# Substitutions in a nanobody against a LytTR family regulator

Target, a LytTR family transcriptional regulator from Emticicia (possibly a single domain): MKTIRISKKDISPQEILYLESQGNYTMVYLNGNRKTLSSRTLQIFEEKLKDYNFFRVNRSHIVNFAAIEWLSTSCKDMCILLKSAEQFSISRRRRKLLSNIKR

Starting nanobody: QVQLQESGGGLVQPGGSLRLSCAASGSISSDNPMGWYRQTPGNQRELVATIFSDGNTRYADSLKGRFTISRENAENTVYLQMNSLKPEDTAIYYCKYAADRNPYRFESYWGQGTQVTVSS

Predicted starting complex, target first:
């Protein structure tokens, strides 16, 4: 099982629900209501998670595809609902990338 | 700034029906989604249904068409019609309002919950 290092912890990508930018820091939200703060930017995580079904949905968020309950075009500019009930807007630039992903 | 009040829960026999109501007040927009979730002890809340501003709905796959979400014309009240109830539907049902306070993320507001118990 592959892991990535976040804040001195080895974390499996499958544990990650989504990531949220907090200035120059990134909050990594994990299953089981856990989270960890990283000093790395969201852009660095986008590259680190490039090969694991994660998608940058807007300027502030990267989402694990496996955590998505539903994608909707009924929201302004389209939105994502996670199984954990969080909702995020999808930026116009990101909509084309996500429409190429089945489902 | 948002208050949600659920009602309509109670005890019902298997195969029965219940209609839950959720009245929203405060800083409410009809453009924002509302939904129902449920929770059993020791488990995380799970989606039951969501209704969006254009009337589109989304249901958890496990419900198989037994539940229907709808919204009042004033768009401050949502309903959950639950038919063919089974013992495994026993849970606390929570209303949720999703506010777009941020261009990237919705903020979730939750009601206090209403108990549904399905038992003979």
């Amino acid at each position: 099982m592959k892991t990535i290092r976040i804040s001195k912890k080895d974390i499996s990508p499958q544990e990650i629900l989504y990531l949220e930018s907090q200035g120059n820091y990134t909050m990594v939200y994990l299953n089981g209501n856990r989270k960890t703060l990283s000093s790395r930017t969201l852009q660095i995580f986008e590259e680190k998670l490039k090969d694991y079904n994660f998608f940058r949905v807007n300027r502030s968020h990267i989402v694990n595809f496996a955590a998505i309950e539903w994608l909707s075009t009924s929201c302004k500019d389209m939105c994502i609902l996670l199984k954990s009930a969080e909702q995020f807007s999808i930026s116009r630039r990101r909509r084309k990338l996500l429409s190429n992903i089945k489902r | 700034q948002v208050q949600l009040q659920e009602s309509g829960g109670g005890l019902v026999q298997p195969g029965g029906s219940l209609r839950l109501s959720c009245a929203a007040s405060g800083s409410i927009s009809s453009d924002n989604p509302m939904g129902w979730y449920r929770q059993t002890p020791g488990n995380q809340r799970e989606l039951v249904a969501t209704i969006f501003s254009d009337g589109n709905t989304r249901y958890a796959d496990s419900l198989k068409g037994r539940f229907t979400i709808s919204r009042e014309n004033a768009e401050n009240t949502v309903y959950l019609q639950m038919n063919s109830l089974k013992p495994e539907d026993t849970a606390i049902y929570y209303c949720k309002y999703a506010a777009d306070r941020n261009p990237y993320r919705f903020e979730s507001y939750w009601g206090q919950g209403t108990q549904v118990t399905v038992s003979s």

The site is mostly strands. The nanobody's CDR3 pairs backbone to backbone with target Gln87 and Ser89 and reaches target Tyr18 and Glu20, while CDR2 covers target Trp70 and Ser74. Numbering is sequential along each chain.

All structures and outcomes here are computed, not measured, so real binding may differ. Each variant is built on and compared with the baseline, the best design so far.

## CDR3 and the target's strands

What does asparagine do in place of Arg105, which forms a salt bridge with target Glu20, hydrogen-bonds to target Tyr18 and rests against target Phe88?

Prediction: Modelled affinity falls sharply, and no reliable pose emerges. A short, neutral amide probably cannot replace arginine's reach and charge.

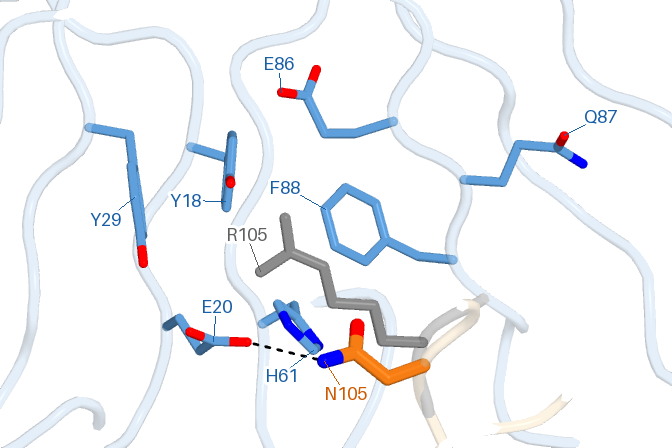
Asparagine (orange) in place of Arg105 (gray), with target residues including Tyr18, Glu20 and Phe88 in blue. These views use one predicted model apiece and draw its polar contacts as dashes; the text counts only contacts that most of the models share.

What about arginine in place of Pro103 and aspartate in place of Tyr104? The proline grazes target Ser89; the tyrosine lies against target Asn58, Arg59 and Ser60.

Prediction: The pair outperforms in silico and becomes the baseline. Arg103's backbone hydrogen-bonds to target Ser89, while Asp104 keeps the existing backbone bonds and adds a hydrogen bond to target Ser60. Either substitution could suit this polar patch.

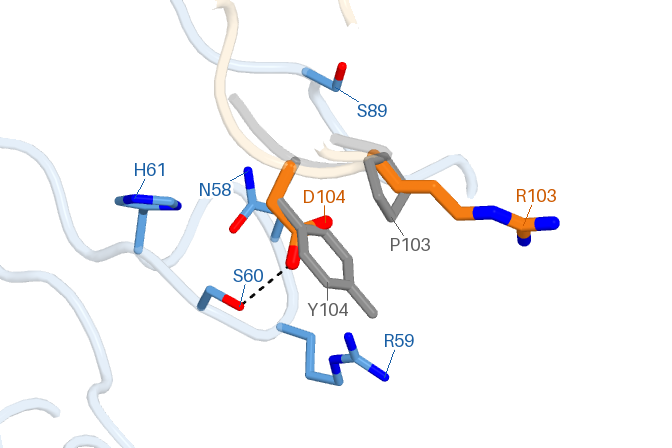
Arginine and aspartate in place of Pro103 and Tyr104, near target Asn58, Ser60 and Ser89.

## Around target Trp70, Ala85 and Gln87

Binder Pro33 brushes target Gln87, and binder Arg58 pairs with target Glu69 while leaning on target Trp70. What follows from asparagine in place of Pro33 and lysine in place of Arg58?

Prediction: Computed affinity falls steeply, leaving the pose uncertain. Losing proline's rigidity or arginine's flat charged group could be responsible.

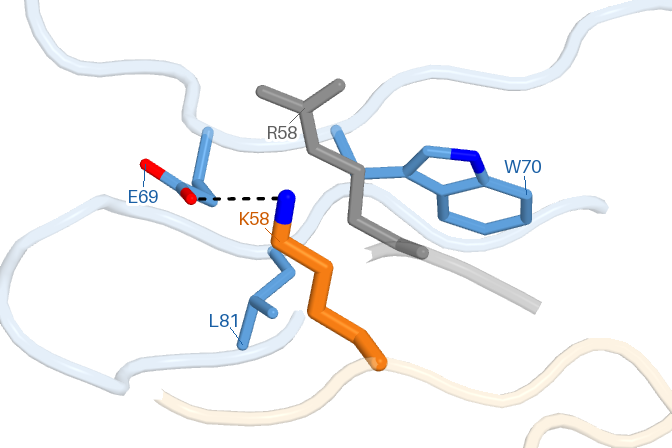
Lysine in place of Arg58, beside target Glu69 and Trp70.

How does proline fare in place of Ser108, which lightly touches target Ala85?

Prediction: It underperforms in silico. Pro108 makes no lasting target contact, and its ring may constrain the base of CDR3 unfavorably.

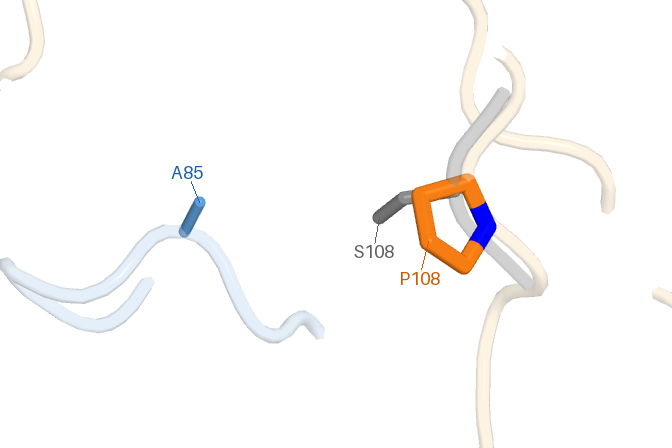
Proline in place of Ser108, near target Ala85.

Binder Phe52 sits against target Trp70, Ser72 and Cys79. What happens with serine in its place?

Prediction: Expected affinity hardly moves, and the baseline stands. Ser52 only skims target Asp77, and binder Arg105 loses its bond to target Tyr18. The aromatic ring appears dispensable.

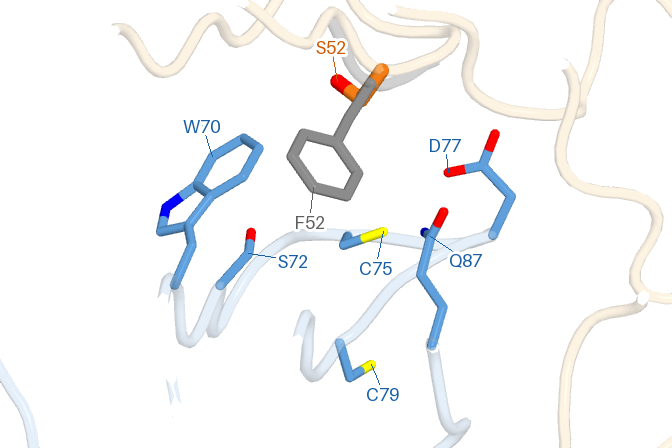
Serine in place of Phe52, with target Trp70, Ser72, Asp77 and Cys79.

What comes of serine in place of Ala98, which has only a glancing contact with target Gln87?

Prediction: Modelled affinity falls, although Ser98 gains a hydrogen bond to that glutamine. The contacts do not explain the loss.

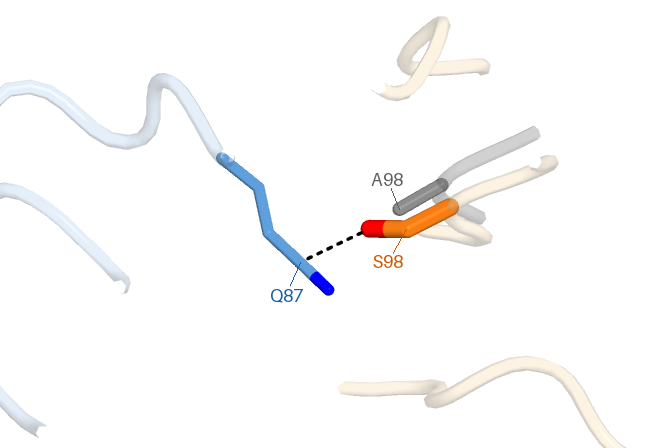
Serine in place of Ala98, beside target Gln87.

## The Glu20 patch and CDR2

With Arg103 and Asp104 in the binder, what does asparagine do in place of Arg105, still in contact with target Tyr18, Glu20 and Phe88?

Prediction: The variant underperforms heavily in silico. Asn105 trades those contacts for a hydrogen bond to target His61, apparently a poor exchange.

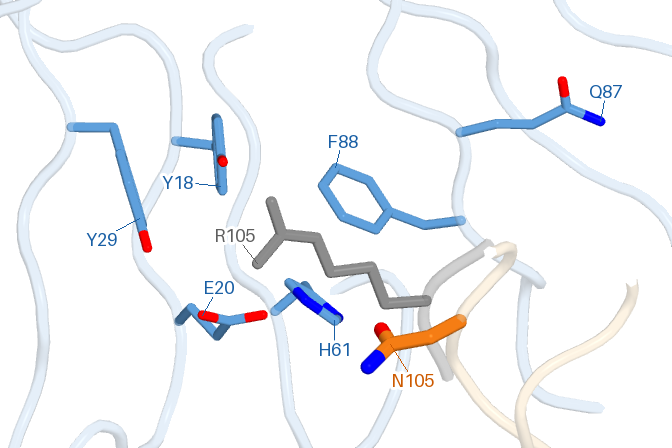
Asparagine in place of Arg105, with target Tyr18, Glu20, His61 and Phe88.

What if histidine goes in place of Phe52, against target Trp70, Ser72 and Cys79, and glutamate in place of Arg105, the partner of target Glu20?

Prediction: Computed affinity falls a long way, with no dependable pose. Repulsion between Glu105 and target Glu20 is plausible, though the histidine may contribute.

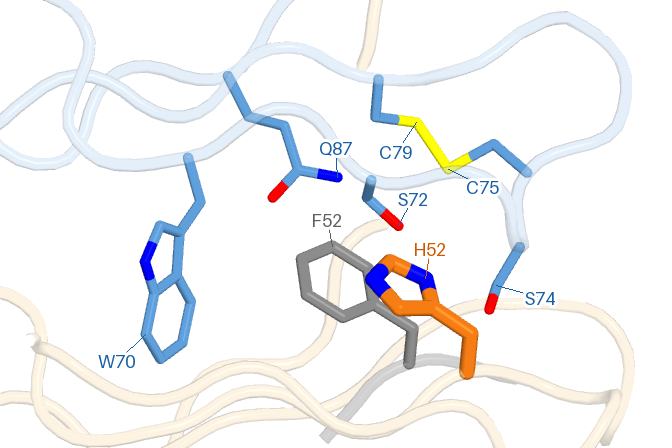
Histidine in place of Phe52, near target Trp70, Ser72 and Cys79.

Binder Asn56 hydrogen-bonds to target Ser74. How does phenylalanine do in its place?

Prediction: It underperforms in silico. Phe56 gives up that bond and leans on target Trp70. Binder Phe52 and Ser53 gain contacts with target Asp77, but binder Asp54 also approaches that acid. The lost bond and like charges may outweigh the gains.

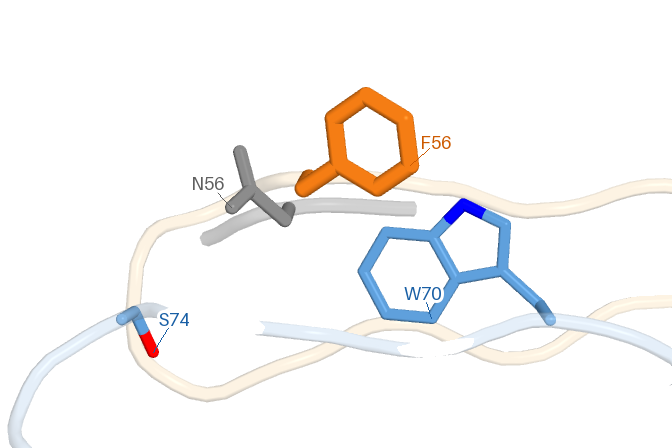
Phenylalanine in place of Asn56, with target Trp70 and Ser74.

## CDR1 and CDR3 along target Gln87 to Ser89

What is the effect of alanine alone in place of Pro33, which just reaches target Gln87?

Prediction: Expected affinity falls greatly, and the binder cannot be placed reliably. Since its contact is so light, proline may matter by shaping CDR1 in this baseline.

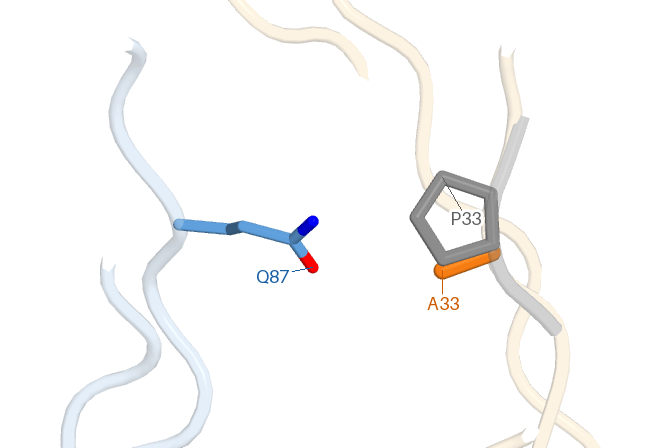
Alanine in place of Pro33 near target Gln87, overlaid on the earlier design's pose.

And arginine in place of that same Pro33, with glycine in place of Arg103, whose backbone bonds to target Ser89?

Prediction: This pair underperforms by a wide margin in silico and yields no trustworthy pose. Both substitutions could loosen their loops, but their effects cannot be separated.

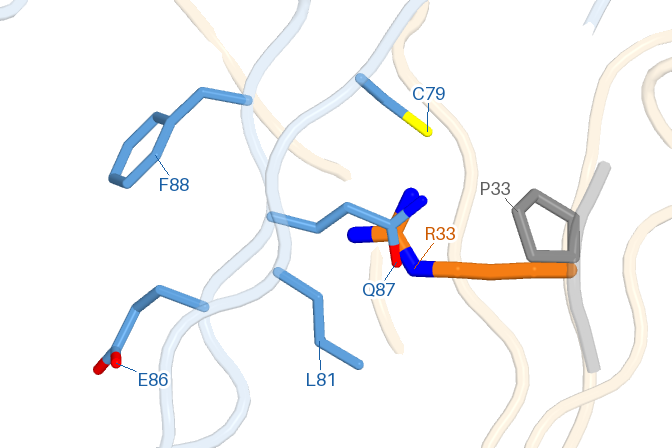
Arginine in place of Pro33 near target Cys79, Leu81 and Gln87, overlaid on the earlier design's pose.

Binder Asp100 has no persistent contact with the target. What does arginine do in its place?

Prediction: Modelled affinity rises, and Arg100 joins the baseline. It hydrogen-bonds to target Ser89; binder Arg105 settles against target Tyr18, while binder Phe106 leaves target Cys79. A long, positive side chain probably suits the neighborhood of target Asp77 better than another acid.

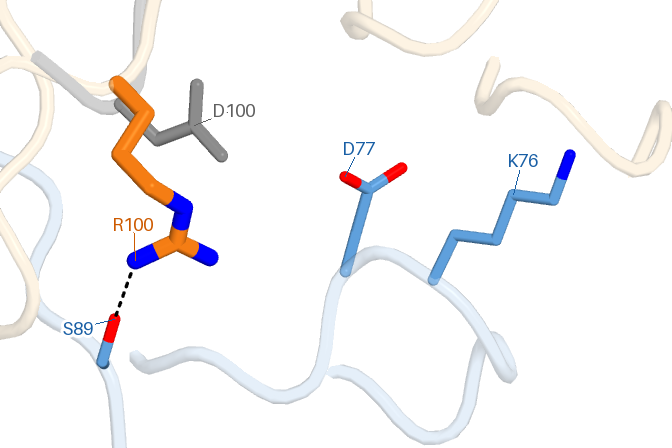
Arginine in place of Asp100, with target Lys76, Asp77 and Ser89.

How about lysine in place of Arg105, which now engages target Tyr18, Glu20, His61 and Phe88?

Prediction: Computed affinity is about level, so arginine stays. Lys105 loses target Tyr18 but keeps the salt bridge and the other contacts, suggesting that positive charge and reach matter most.

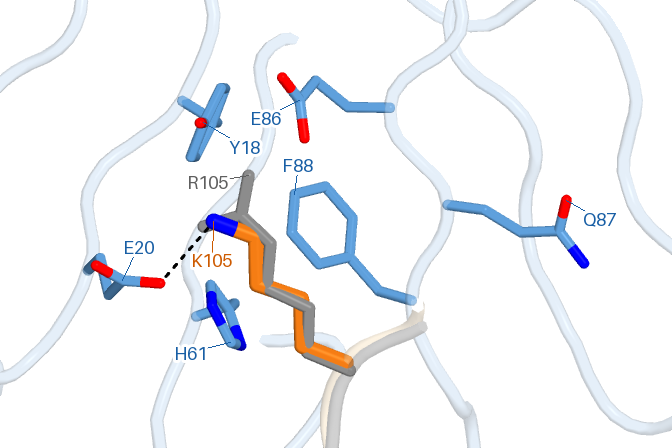
Lysine in place of Arg105, among target Tyr18, Glu20, His61 and Phe88.

With binder Arg100 present, what does asparagine do in place of Pro33, still grazing target Gln87?

Prediction: The variant roughly ties in silico, and proline is retained. Asn33 hydrogen-bonds to target Gln87, binder Phe106 regains target Cys79, and binder Arg105 stops resting on target Tyr18. The gains may offset the loss of proline's rigidity.

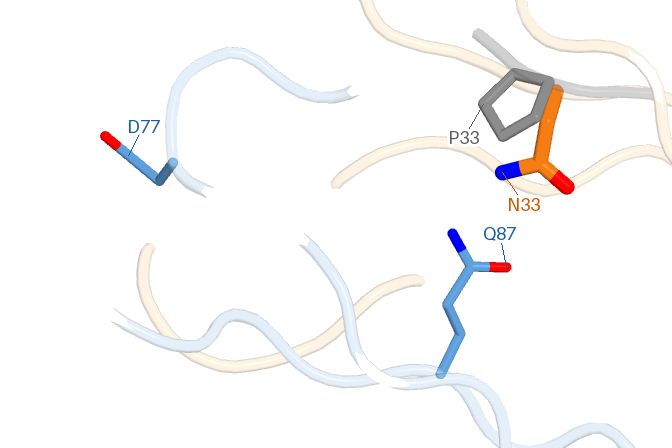
Asparagine in place of Pro33, near target Asp77 and Gln87.

## The target's Ser74 loop and neighboring strands

Binder Phe52 now rests only on target Trp70. What happens with valine in its place?

Prediction: Valine outperforms in silico and is carried forward. It contacts target Trp70, Ser74 and Cys75, while binder Thr50 reaches that tryptophan and binder Arg58 bonds to the backbone of target Glu69. A compact, nonpolar side chain may let CDR2 sit closer while supplying packing that serine lacks.

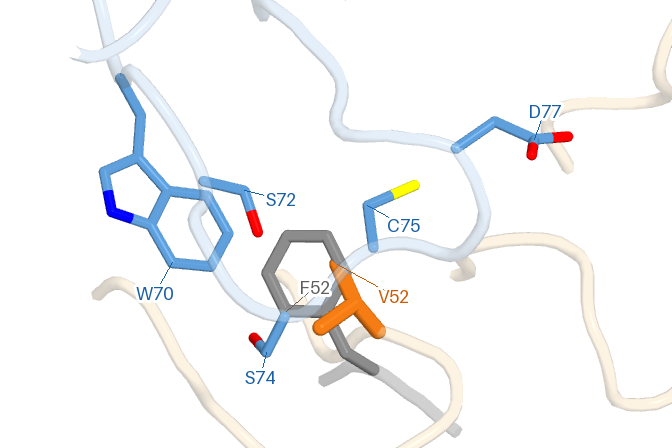
Valine in place of Phe52, with target Trp70, Ser74 and Cys75.

What about tyrosine in place of Phe106, which lies along target Gln87 and Phe88, together with proline in place of Ser108, which brushes target Ala85?

Prediction: Expected affinity falls. Tyr106 keeps phenylalanine's contacts, but Pro108 holds none. Packing is also lost between binder Asn56 and target Ser74, and between binder Arg100 and target Asp77. Proline is the likelier cause, given its earlier result alone.

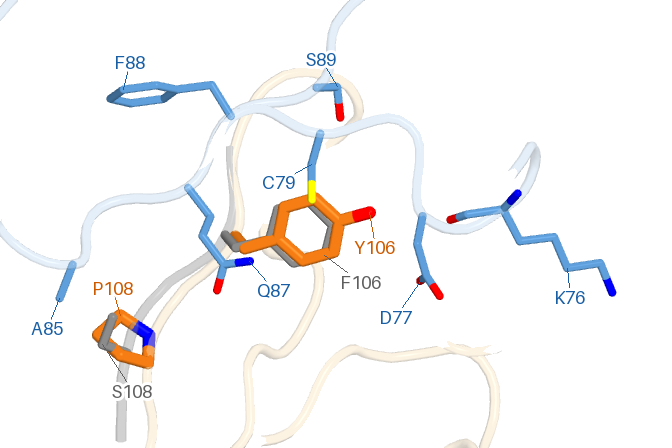
Tyrosine and proline in place of Phe106 and Ser108, near target Ala85, Gln87 and Phe88.

In this baseline, binder Pro33 nestles against target Cys75. How does asparagine fare in its place?

Prediction: It underperforms in silico. Asn33 again bonds to target Gln87, but the binder loses Asp31's salt bridge, Val52's packing and Asp54's hydrogen bond with target Lys76, Cys75 and Ser74, respectively. Proline now seems to support the fit along this loop.

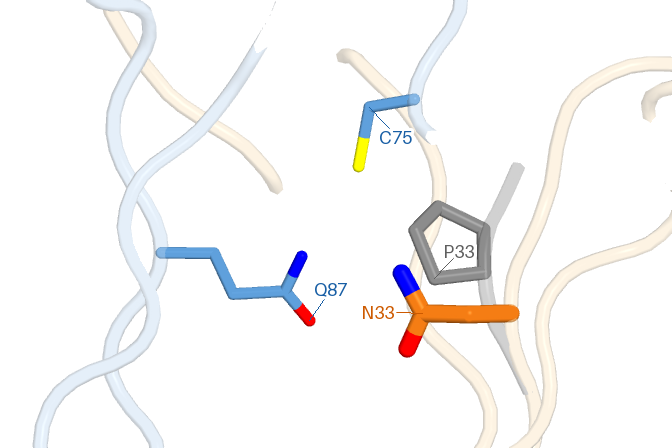
Asparagine in place of Pro33, with target Cys75 and Gln87.

What results from glutamine in place of Asp31, salt-bridged to target Lys76, and leucine in place of Ala98, which skims target Gln87?

Prediction: Modelled affinity falls drastically, and the pose is unresolved. The lost charge pair, crowding by leucine, or both could be responsible.

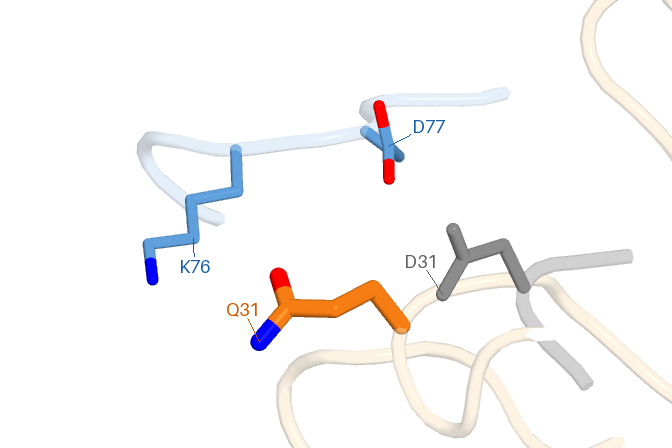
Glutamine in place of Asp31, beside target Lys76 and Asp77.

## The whole interface

The best design carries Val52, Arg100, Arg103 and Asp104. It far outperforms the starting nanobody in silico, and its interface is predicted with confidence.

Its sequence: QVQLQESGGGLVQPGGSLRLSCAASGSISSDNPMGWYRQTPGNQRELVATIVSDGNTRYADSLKGRFTISRENAENTVYLQMNSLKPEDTAIYYCKYAARRNRDRFESYWGQGTQVTVSS

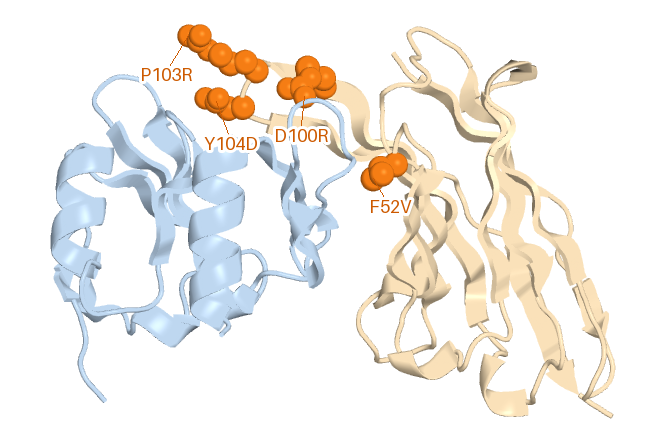
The final complex, with the target pale blue, the binder pale orange and the substituted side chains as orange spheres.

In CDR3, the predictions favor a long, positive side chain at position 105 for target Glu20, and arginine at 100, which in the final model forms a salt bridge with target Asp77. Binder Asp104 and Phe106 pair their backbones with target Ser89 and Gln87, and Arg103 with Asp104 is favored as a combination.

Elsewhere they favor compact, nonpolar valine at 52 against target Trp70, hydrogen-bonding asparagine at 56 for target Ser74, and proline at 33. Binder Asp31 and Arg58 complement target Lys76 and Glu69, though neither is tested alone.

The predictions disfavor a short, neutral residue at 105, and probably an acidic one, along with phenylalanine at 56, proline at 108 and enlarging Ala98. An added hydrogen bond to target Gln87, from position 33 or 98, brings no predicted gain.